# Mutating a minibinder against an Adhaeribacter PepSY-like protein

The target is the putative beta-lactamase-inhibitor-like PepSY-like domain-containing protein from Adhaeribacter.

Target sequence: MKAKSILFSVALGALFLTSCEKEEVVKDNELPTAAQEFLVRHFAGDNVAKVVKERDIIKKDDSYDVTLSSGTTLDFNKAGEITEIDSPTKLPDSFIPAGISSYVQTNYANDMIVGWELEGENQDIELVSQLELRFDKNNVFVSIQD

Starting binder sequence: QPPLSIEEEIEILTKKLAELAKIVEEVEKEKKKKKKLSYKERKYIDKFYMKYQRMKAFIESLKKMLQ

Predicted starting complex, target first:
């Protein structure tokens, strides 16, 4: 038996079993004001290509998935607070705190930050190399994630 | 750890890209087994494709720096 899809199959299975959600493509103006302001502040040179509203019927909680014309994807909670960004290119310096960007420039000079995720009180940073670095809420390095 | 040279980074990323290519190939095989992918499955799969393409593009940019 090949190990080829173990990670893929486990990840898909977890998604199926964890929630009952409905997804709907919605107009840009259905984004919470905070999310719209976030996009203007950090991604002004890009355009919104698609907004998907995710409704968790059981938790009665909504979230929003945004796809930009560049291919950048952003997840917002119902209050419009950013929870995850994945980008085909380097994330903007306006978003990534200087302490995090300086740490990466010092320790991984030929790499770049292309992903960010809120994980509890921590920030998980993904580099192009697929290294994942954890920083705390004060932007202090915690660990390398496997 | 000391900083990697551009040549060392390219070597490491090329090996990682080959591993991602295998995963993408297996993802394509699993997609053919299903009649329909859910939104979450598509979102997850698209994230894998993005990781592959951005690593490939980054390797090419590093190679150009060596020319």
């Amino acid at each position: 038996m090949k190990a080829k899809s173990i990670l893929f199959s486990v990840a898909l299975g977890a998604l199926f079993l964890t929630s009952c959600e409905k997804e709907e493509v919605v107009k840009d103006n259905e984004l919470p004001t905070a999310a719209q302001e976030f996009l203007v502040r950090h991604f002004a040179g890009d355009n919104v290509a698609k907004v998907v509203k995710e409704r968790d019927i059981i938790k009665k909680d909504d979230s929003y998935d945004v796809t930009l014309s560049s291919g950048t994807t952003l997840d917002f909670n119902k209050a419009g607070e950013i929870t995850e960004i994945d980008s085909p290119t380097k994330l903007p310096d306006s978003f990534i705190p200087a302490g995090i960007s300086s740490y990466v420039q010092t320790n991984y000079a030929n790499d770049m930050i292309v992903g960010w995720e809120l994980e509890g009180e921590n920030q998980d940073i993904e580099l192009v190399s697929q290294l994942e670095l954890r920083f705390d809420k004060n932007n202090v390095f915690v660990s390398i994630q496997d | 750890q000391p900083p990697l040279s551009i040549e060392e980074e390219i070597e490491i990323l090329t090996k990682k890209l080959a591993e991602l290519a295998k995963i993408v190939e297996e993802v394509e095989k699993e997609k053919k087994k299903k009649k329909k992918l859910s939104y979450k499955e598509r979102k997850y799969i698209d994230k894998f494709y993005m990781k592959y393409q951005r690593m490939k593009a980054f390797i090419e940019s590093l190679k150009k720096m060596l020319q």

All structures and binding outcomes described here are computed predictions, and none has been measured.

## The far end of helix 2

The first design applies S38F/R54Q to the starting binder, our initial reference. S38 lies in a loop without a stable target contact. R54, on helix 2, hydrogen-bonds to the backbone of target S87, rests against P88 and V114, and forms a salt bridge with E126. By the model, this design is much less likely to bind. Q54 keeps the hydrogen bond and packing but loses the salt bridge, while F38 gains no partner. The missing charge is the probable cause, though the mutations are not tested separately.

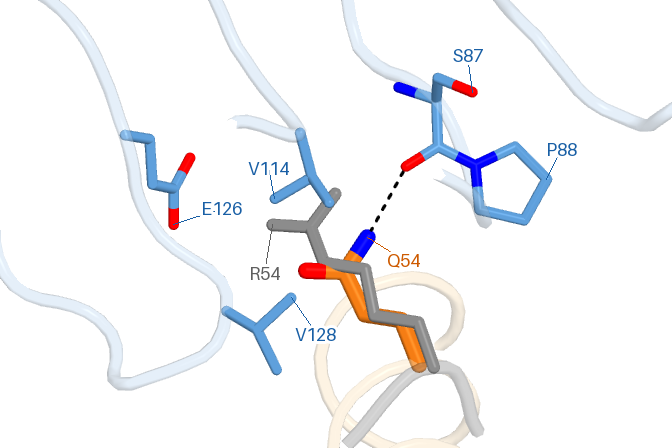
R54Q beside target S87, P88, V114 and E126, with the old side chain in gray, the new one in orange and target residues in blue. Here and below, any dashes link polar atoms that lie close in one sampled model; the text goes by what most predictions agree on, which may be fewer bonds.

M55Y/F58W enlarges neighbouring residues on helix 2. M55 lies against target V128, S129 and Q130, and F58 against N110, D111, M112 and V128. The model finds binding far less likely. It cannot place the binder with confidence, so there are no new contacts to inspect; the larger rings may simply not fit.

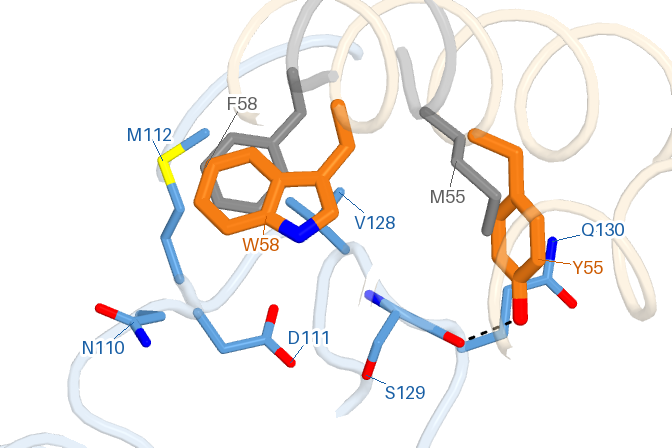
M55Y and F58W with target N110, D111, M112, V128, S129 and Q130.

## The start of helix 2 and positions along helix 1

In L4I/E41R, the original leucine only grazes target N110 from a loop, and the glutamate, early in helix 2, leans on target F16. The design is about as likely to bind as the reference, by the model, and is not kept. Neither new residue holds a contact, and binder F58 loses touch with target M112, suggesting that these interactions contribute little.

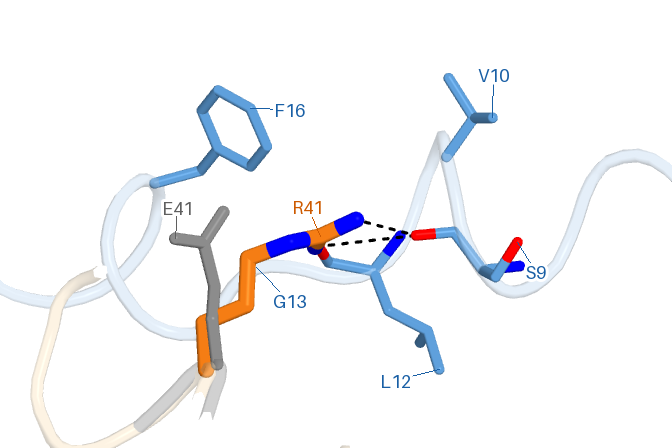
E41R near target S9, V10, L12, G13 and F16.

K16H/K40T replaces a lysine on each helix. K16 hydrogen-bonds to the backbone of target S129, and K40 forms salt bridges with target E21 and E54. Binding becomes less likely in the model. H16 now hydrogen-bonds to target Q130 and T40 to E21, while binder K51 gains a salt bridge to target D86. A short, neutral threonine is plausibly a poor substitute between acidic residues, but the change at 16 may also cost something.

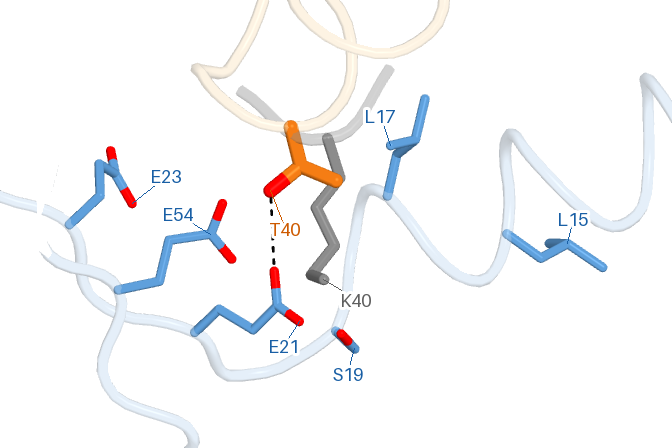
K40T among target S19, E21, E23 and E54.

Y39N/R54L alters both ends of helix 2. Y39 sits against target E23, V52, E54 and D65, hydrogen-bonding to D65, while R54 links the target's S87 backbone with E126. The model rates this design much less likely to bind. N39 keeps V52 and hydrogen-bonds to target K50 and, through the backbone, to E23, but binder K43 loses its salt bridge to E54. L54 retains only the packing against P88 and V114. Together with R54Q, this suggests that packing cannot replace the arginine's charge.

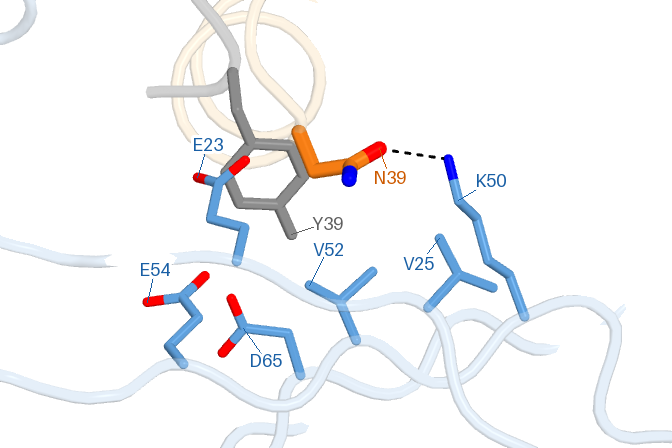
Y39N with target E23, K50, V52, E54 and D65.

L4V/E26L changes the leucine that brushes target N110 and a helix 1 glutamate that has no lasting contact. The predicted likelihood of binding hardly moves, so the starting binder remains the reference. Neither new side chain engages the target, which probably explains the indifference. Elsewhere, binder P2 reaches target Y108, and Y39 loses its packing against target D65.

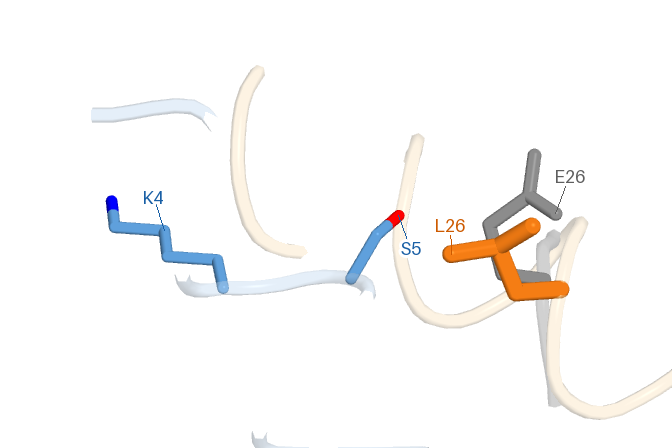
E26L near target K4 and S5.

T14N/Y39H pairs a helix 1 threonine that has no stable target contact with the tyrosine lying against target E23, V52, E54 and D65. This design is more likely to bind, by the model, and becomes the reference, carrying both mutations forward. H39 keeps the D65 hydrogen bond and most of the packing, gives up E54, and adds a backbone hydrogen bond with E23. N14 makes no contact. A compact polar ring seems to suit the site, but the gain cannot be assigned to histidine alone.

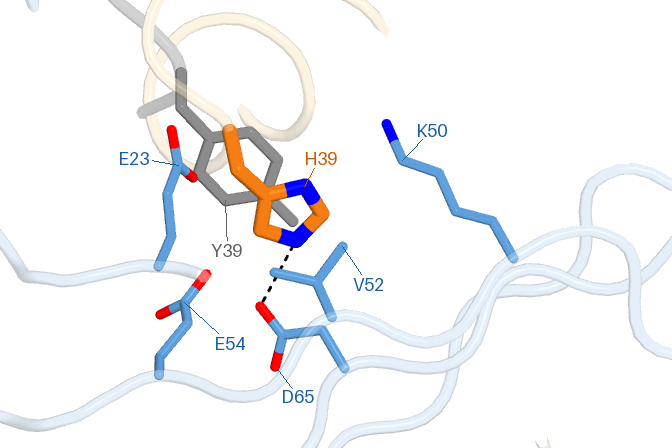
Y39H with target E23, K50, V52, E54 and D65.

## The target's N-terminal helix and the loops at N110 and S129

V27A/F58H trims a helix 1 valine that now just brushes target L12, and replaces the phenylalanine lying against target N110, D111 and V128. The model judges binding more likely, and this design becomes the reference. A27 settles against target F8. H58 keeps V128 and hydrogen-bonds to the backbone of N110, and binder E9 also gains a hydrogen bond to N110. Histidine may better match this polar loop, and alanine may let the target's helix approach more closely; either could be responsible.

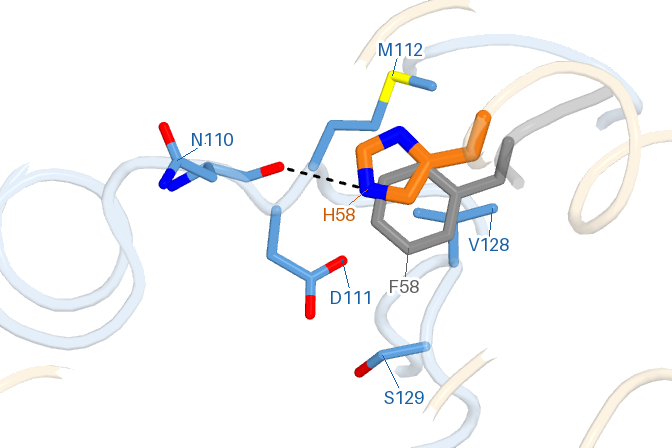
F58H beside target N110, D111, M112, V128 and S129.

Y44N/M55R changes the tyrosine that covers target F8, A11 and L15 and the methionine resting on target S129 and Q130. Binding is far less likely, according to the model. No reliable arrangement of the complex emerges. Asparagine probably leaves the hydrophobic face of the target's helix uncovered, and arginine may be too long or polar for position 55.

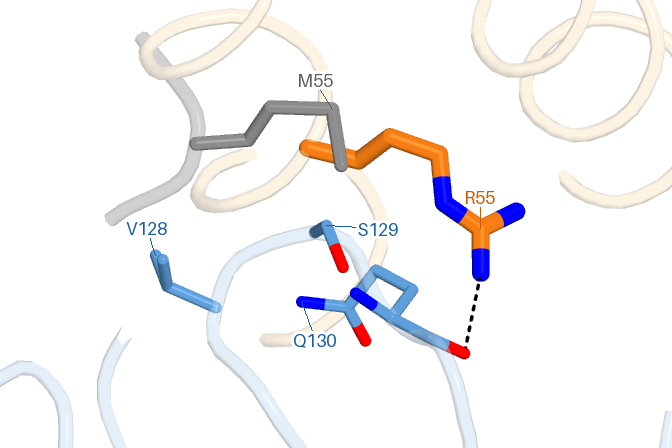
M55R with target V128, S129 and Q130.

E9R/E26L removes acidic side chains from helix 1. E9 touches and hydrogen-bonds to target N110, and in this reference E26 lies against target S5 and F8. The design comes out much less likely to bind in the model. L26 preserves its contacts, whereas R9 leaves N110 for a hydrogen bond to the backbone of target A109. The charge reversal is the likelier cause, since E26L is tolerated in the earlier design, albeit in different surroundings.

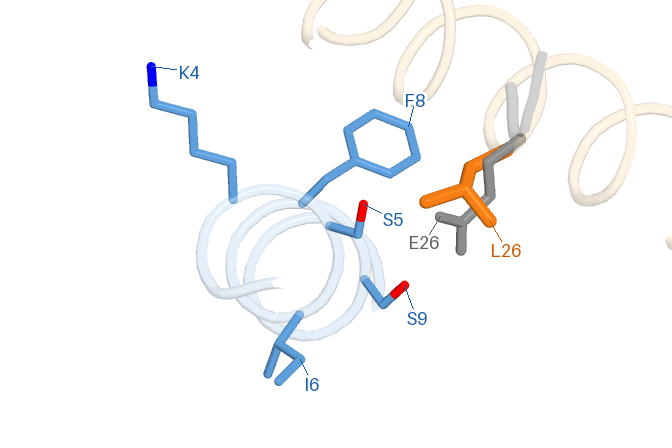
E26L with target K4, S5, I6, F8 and S9.

E19L/H39Y changes a helix 1 glutamate with no regular target partner and restores tyrosine where H39 contacts target E23, V52 and D65. By the model, binding is about equally likely, and the reference stands. L19 makes no contact. Y39 keeps the D65 hydrogen bond and loses the backbone bond with E23, while binder K43 regains its salt bridge to target E54. Either ring apparently serves, which cautions against crediting the earlier gain to Y39H.

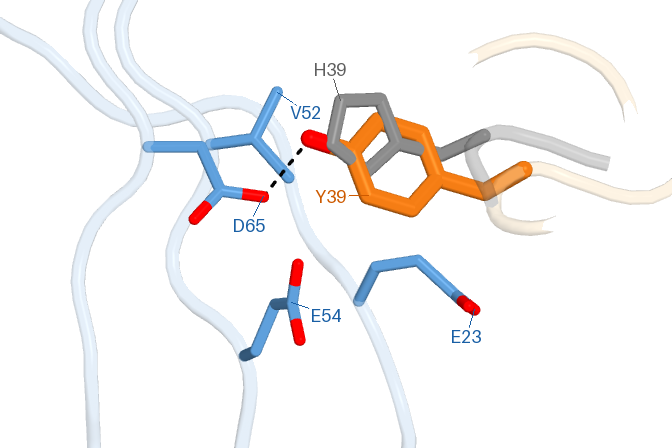
H39Y with target E23, V52, E54 and D65.

E26V/E41V puts valines against the target's N-terminal helix, where binder E26 touches S5 and F8 and binder E41 touches L12 and F16. The model sees no real change in the likelihood of binding, and neither mutation is kept. V26 retains F8, V41 meets L15 and F16, and binder L37 and K40 add packing on the same helix. These hydrophobic contacts may merely replace what the glutamates' carbon chains provide.

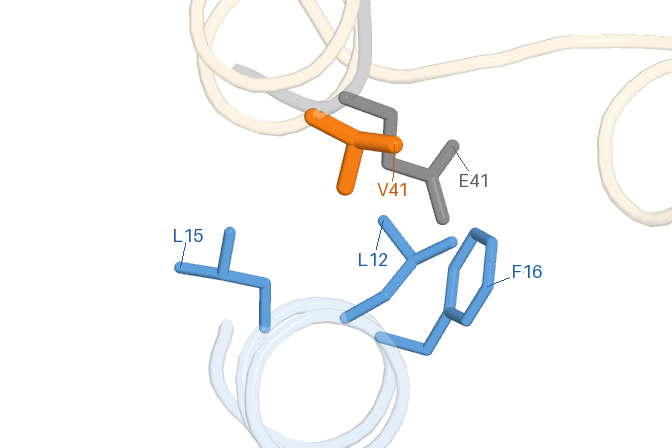
E41V against target L12, L15 and F16.

## The middle of helix 2 and its neighbours on helix 1

K22I/K51A replaces K22, which has no persistent target contact, and K51, which forms a salt bridge with target E126. The design is predicted to be about as likely to bind as the reference, which stays in place. I22 only skims target S5, and A51 target Q130. The K51 salt bridge thus looks dispensable, perhaps because binder R54 also pairs with E126.

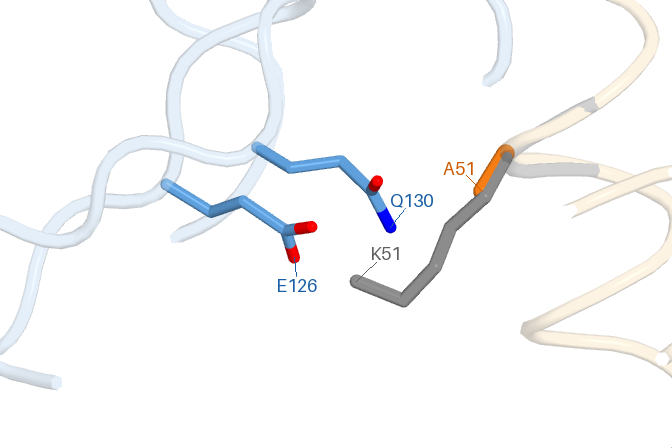
K51A near target E126 and Q130.

K47D/M55N acts on the lysine bridging target E84 and D86 and on the methionine against target S129 and Q130. The model makes this design far less likely to bind. D47 puts a negative charge next to D86, and N55 scarcely reaches target V128 and Q130. Repulsion in place of attraction and the loss of packing could both contribute.

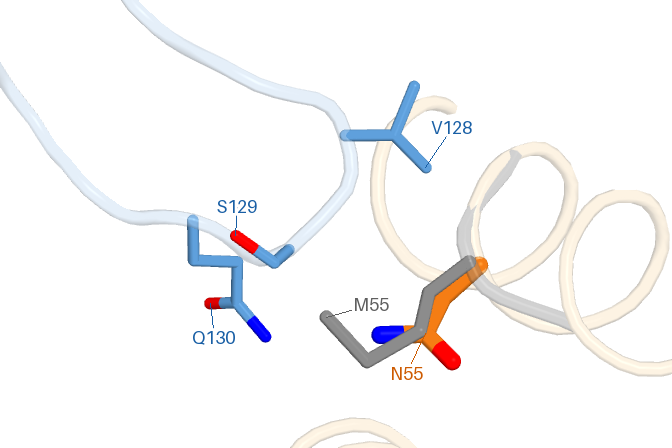
M55N with target V128, S129 and Q130.

I23L/M55Y changes the branching of a helix 1 residue that touches target F8, and again puts tyrosine where methionine meets target S129 and Q130. Modelled binding is much less likely. The binder has no trustworthy placement, so contacts cannot explain the result. Both designs containing M55Y behave this way, pointing to a rigid ring fitting poorly where a flexible methionine fits, though neither isolates it.

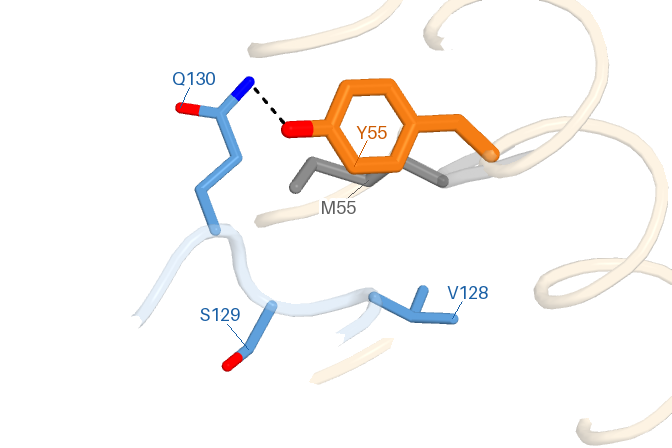
M55Y with target V128, S129 and Q130.

K16M/K51E replaces the lysine bonded to the backbone of target S129 and the one paired with target E126. By the model, the design is far less likely to bind. Its position on the target is uncertain. Methionine's side chain cannot donate the hydrogen bond, and glutamate would face the like charge of E126. Since alanine is tolerated at 51, repulsion or the change at 16 is a better explanation than the lost salt bridge.

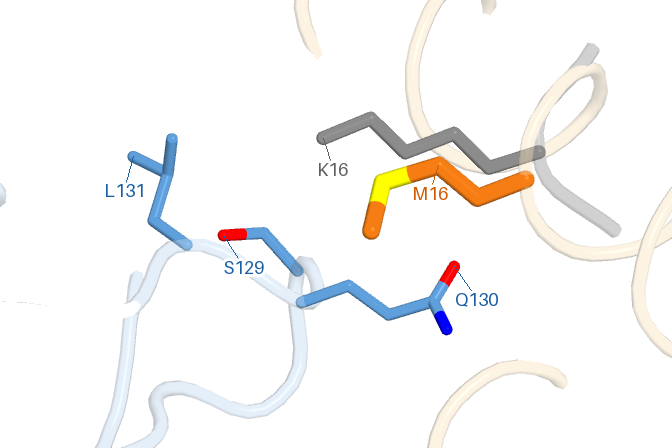
K16M, with the variant laid onto the reference's pose, beside target S129, Q130 and L131.

A27W/M50T enlarges the alanine against target F8 and shortens the methionine lying across target D86, S87 and P88. The model considers binding less likely. W27 contacts target L12 instead, and packing is lost between binder I23 and target F8, binder E30 and target L12, and binder Y44 and target A11. T50 reaches only P88. Tryptophan probably displaces the target's helix, while threonine covers less surface.

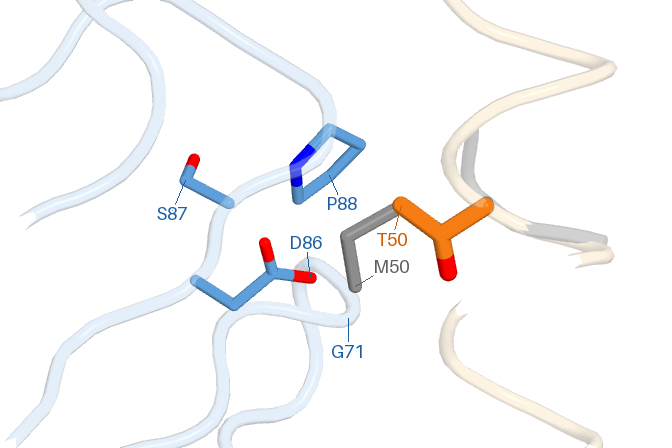
M50T with target G71, D86, S87 and P88.

## The whole interface

The best design overall carries T14N/V27A/Y39H/F58H. By the model, it is more likely to bind than the starting binder, and its interface is predicted with confidence.

Final binder sequence: QPPLSIEEEIEILNKKLAELAKIVEEAEKEKKKKKKLSHKERKYIDKFYMKYQRMKAHIESLKKMLQ

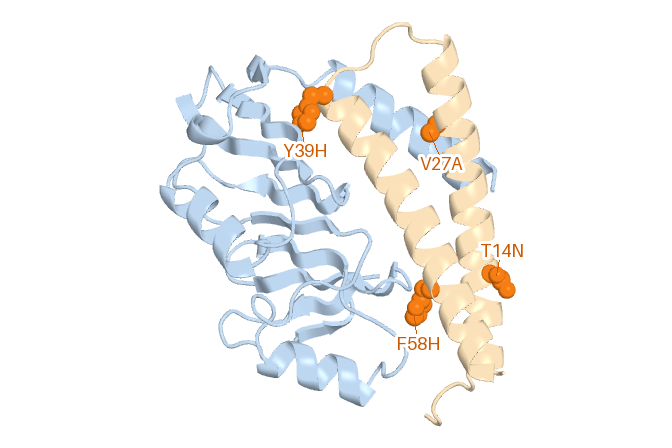
The final complex, with the target in pale blue, the binder in pale orange and side chains that differ from the start as orange spheres.

Because the mutations come in pairs, preferences at single positions remain inferences. The predictions favor a helix 2 that offers positive charge to the target's acidic strands: binder K40 to E21 and E54, K47 to E84 and D86, and R54 to E126. Binder K43 likewise pairs with target D65 and D75, though it is never varied.

Between these charges, they favor flexible methionines at binder positions 50 and 55, with an aromatic residue at 44 and a small one at 27 against the target's hydrophobic helix. At the edges they favor hydrogen-bonding side chains: histidine or tyrosine at 39 for target D65, lysine at 16 for the S129 backbone, and glutamate at 9 and histidine at 58 for N110.

Binder positions 4, 19, 22, 26 and 41 appear tolerant, and hydrophobic substitutions there bring no predicted gain. The changes to avoid, by the model, are acidic residues at 47 or 51, neutral ones at 40 or 54, arginine at 9, a bulky ring at 27 or 55, and polar replacements for the packing residues at 44, 50 and 55.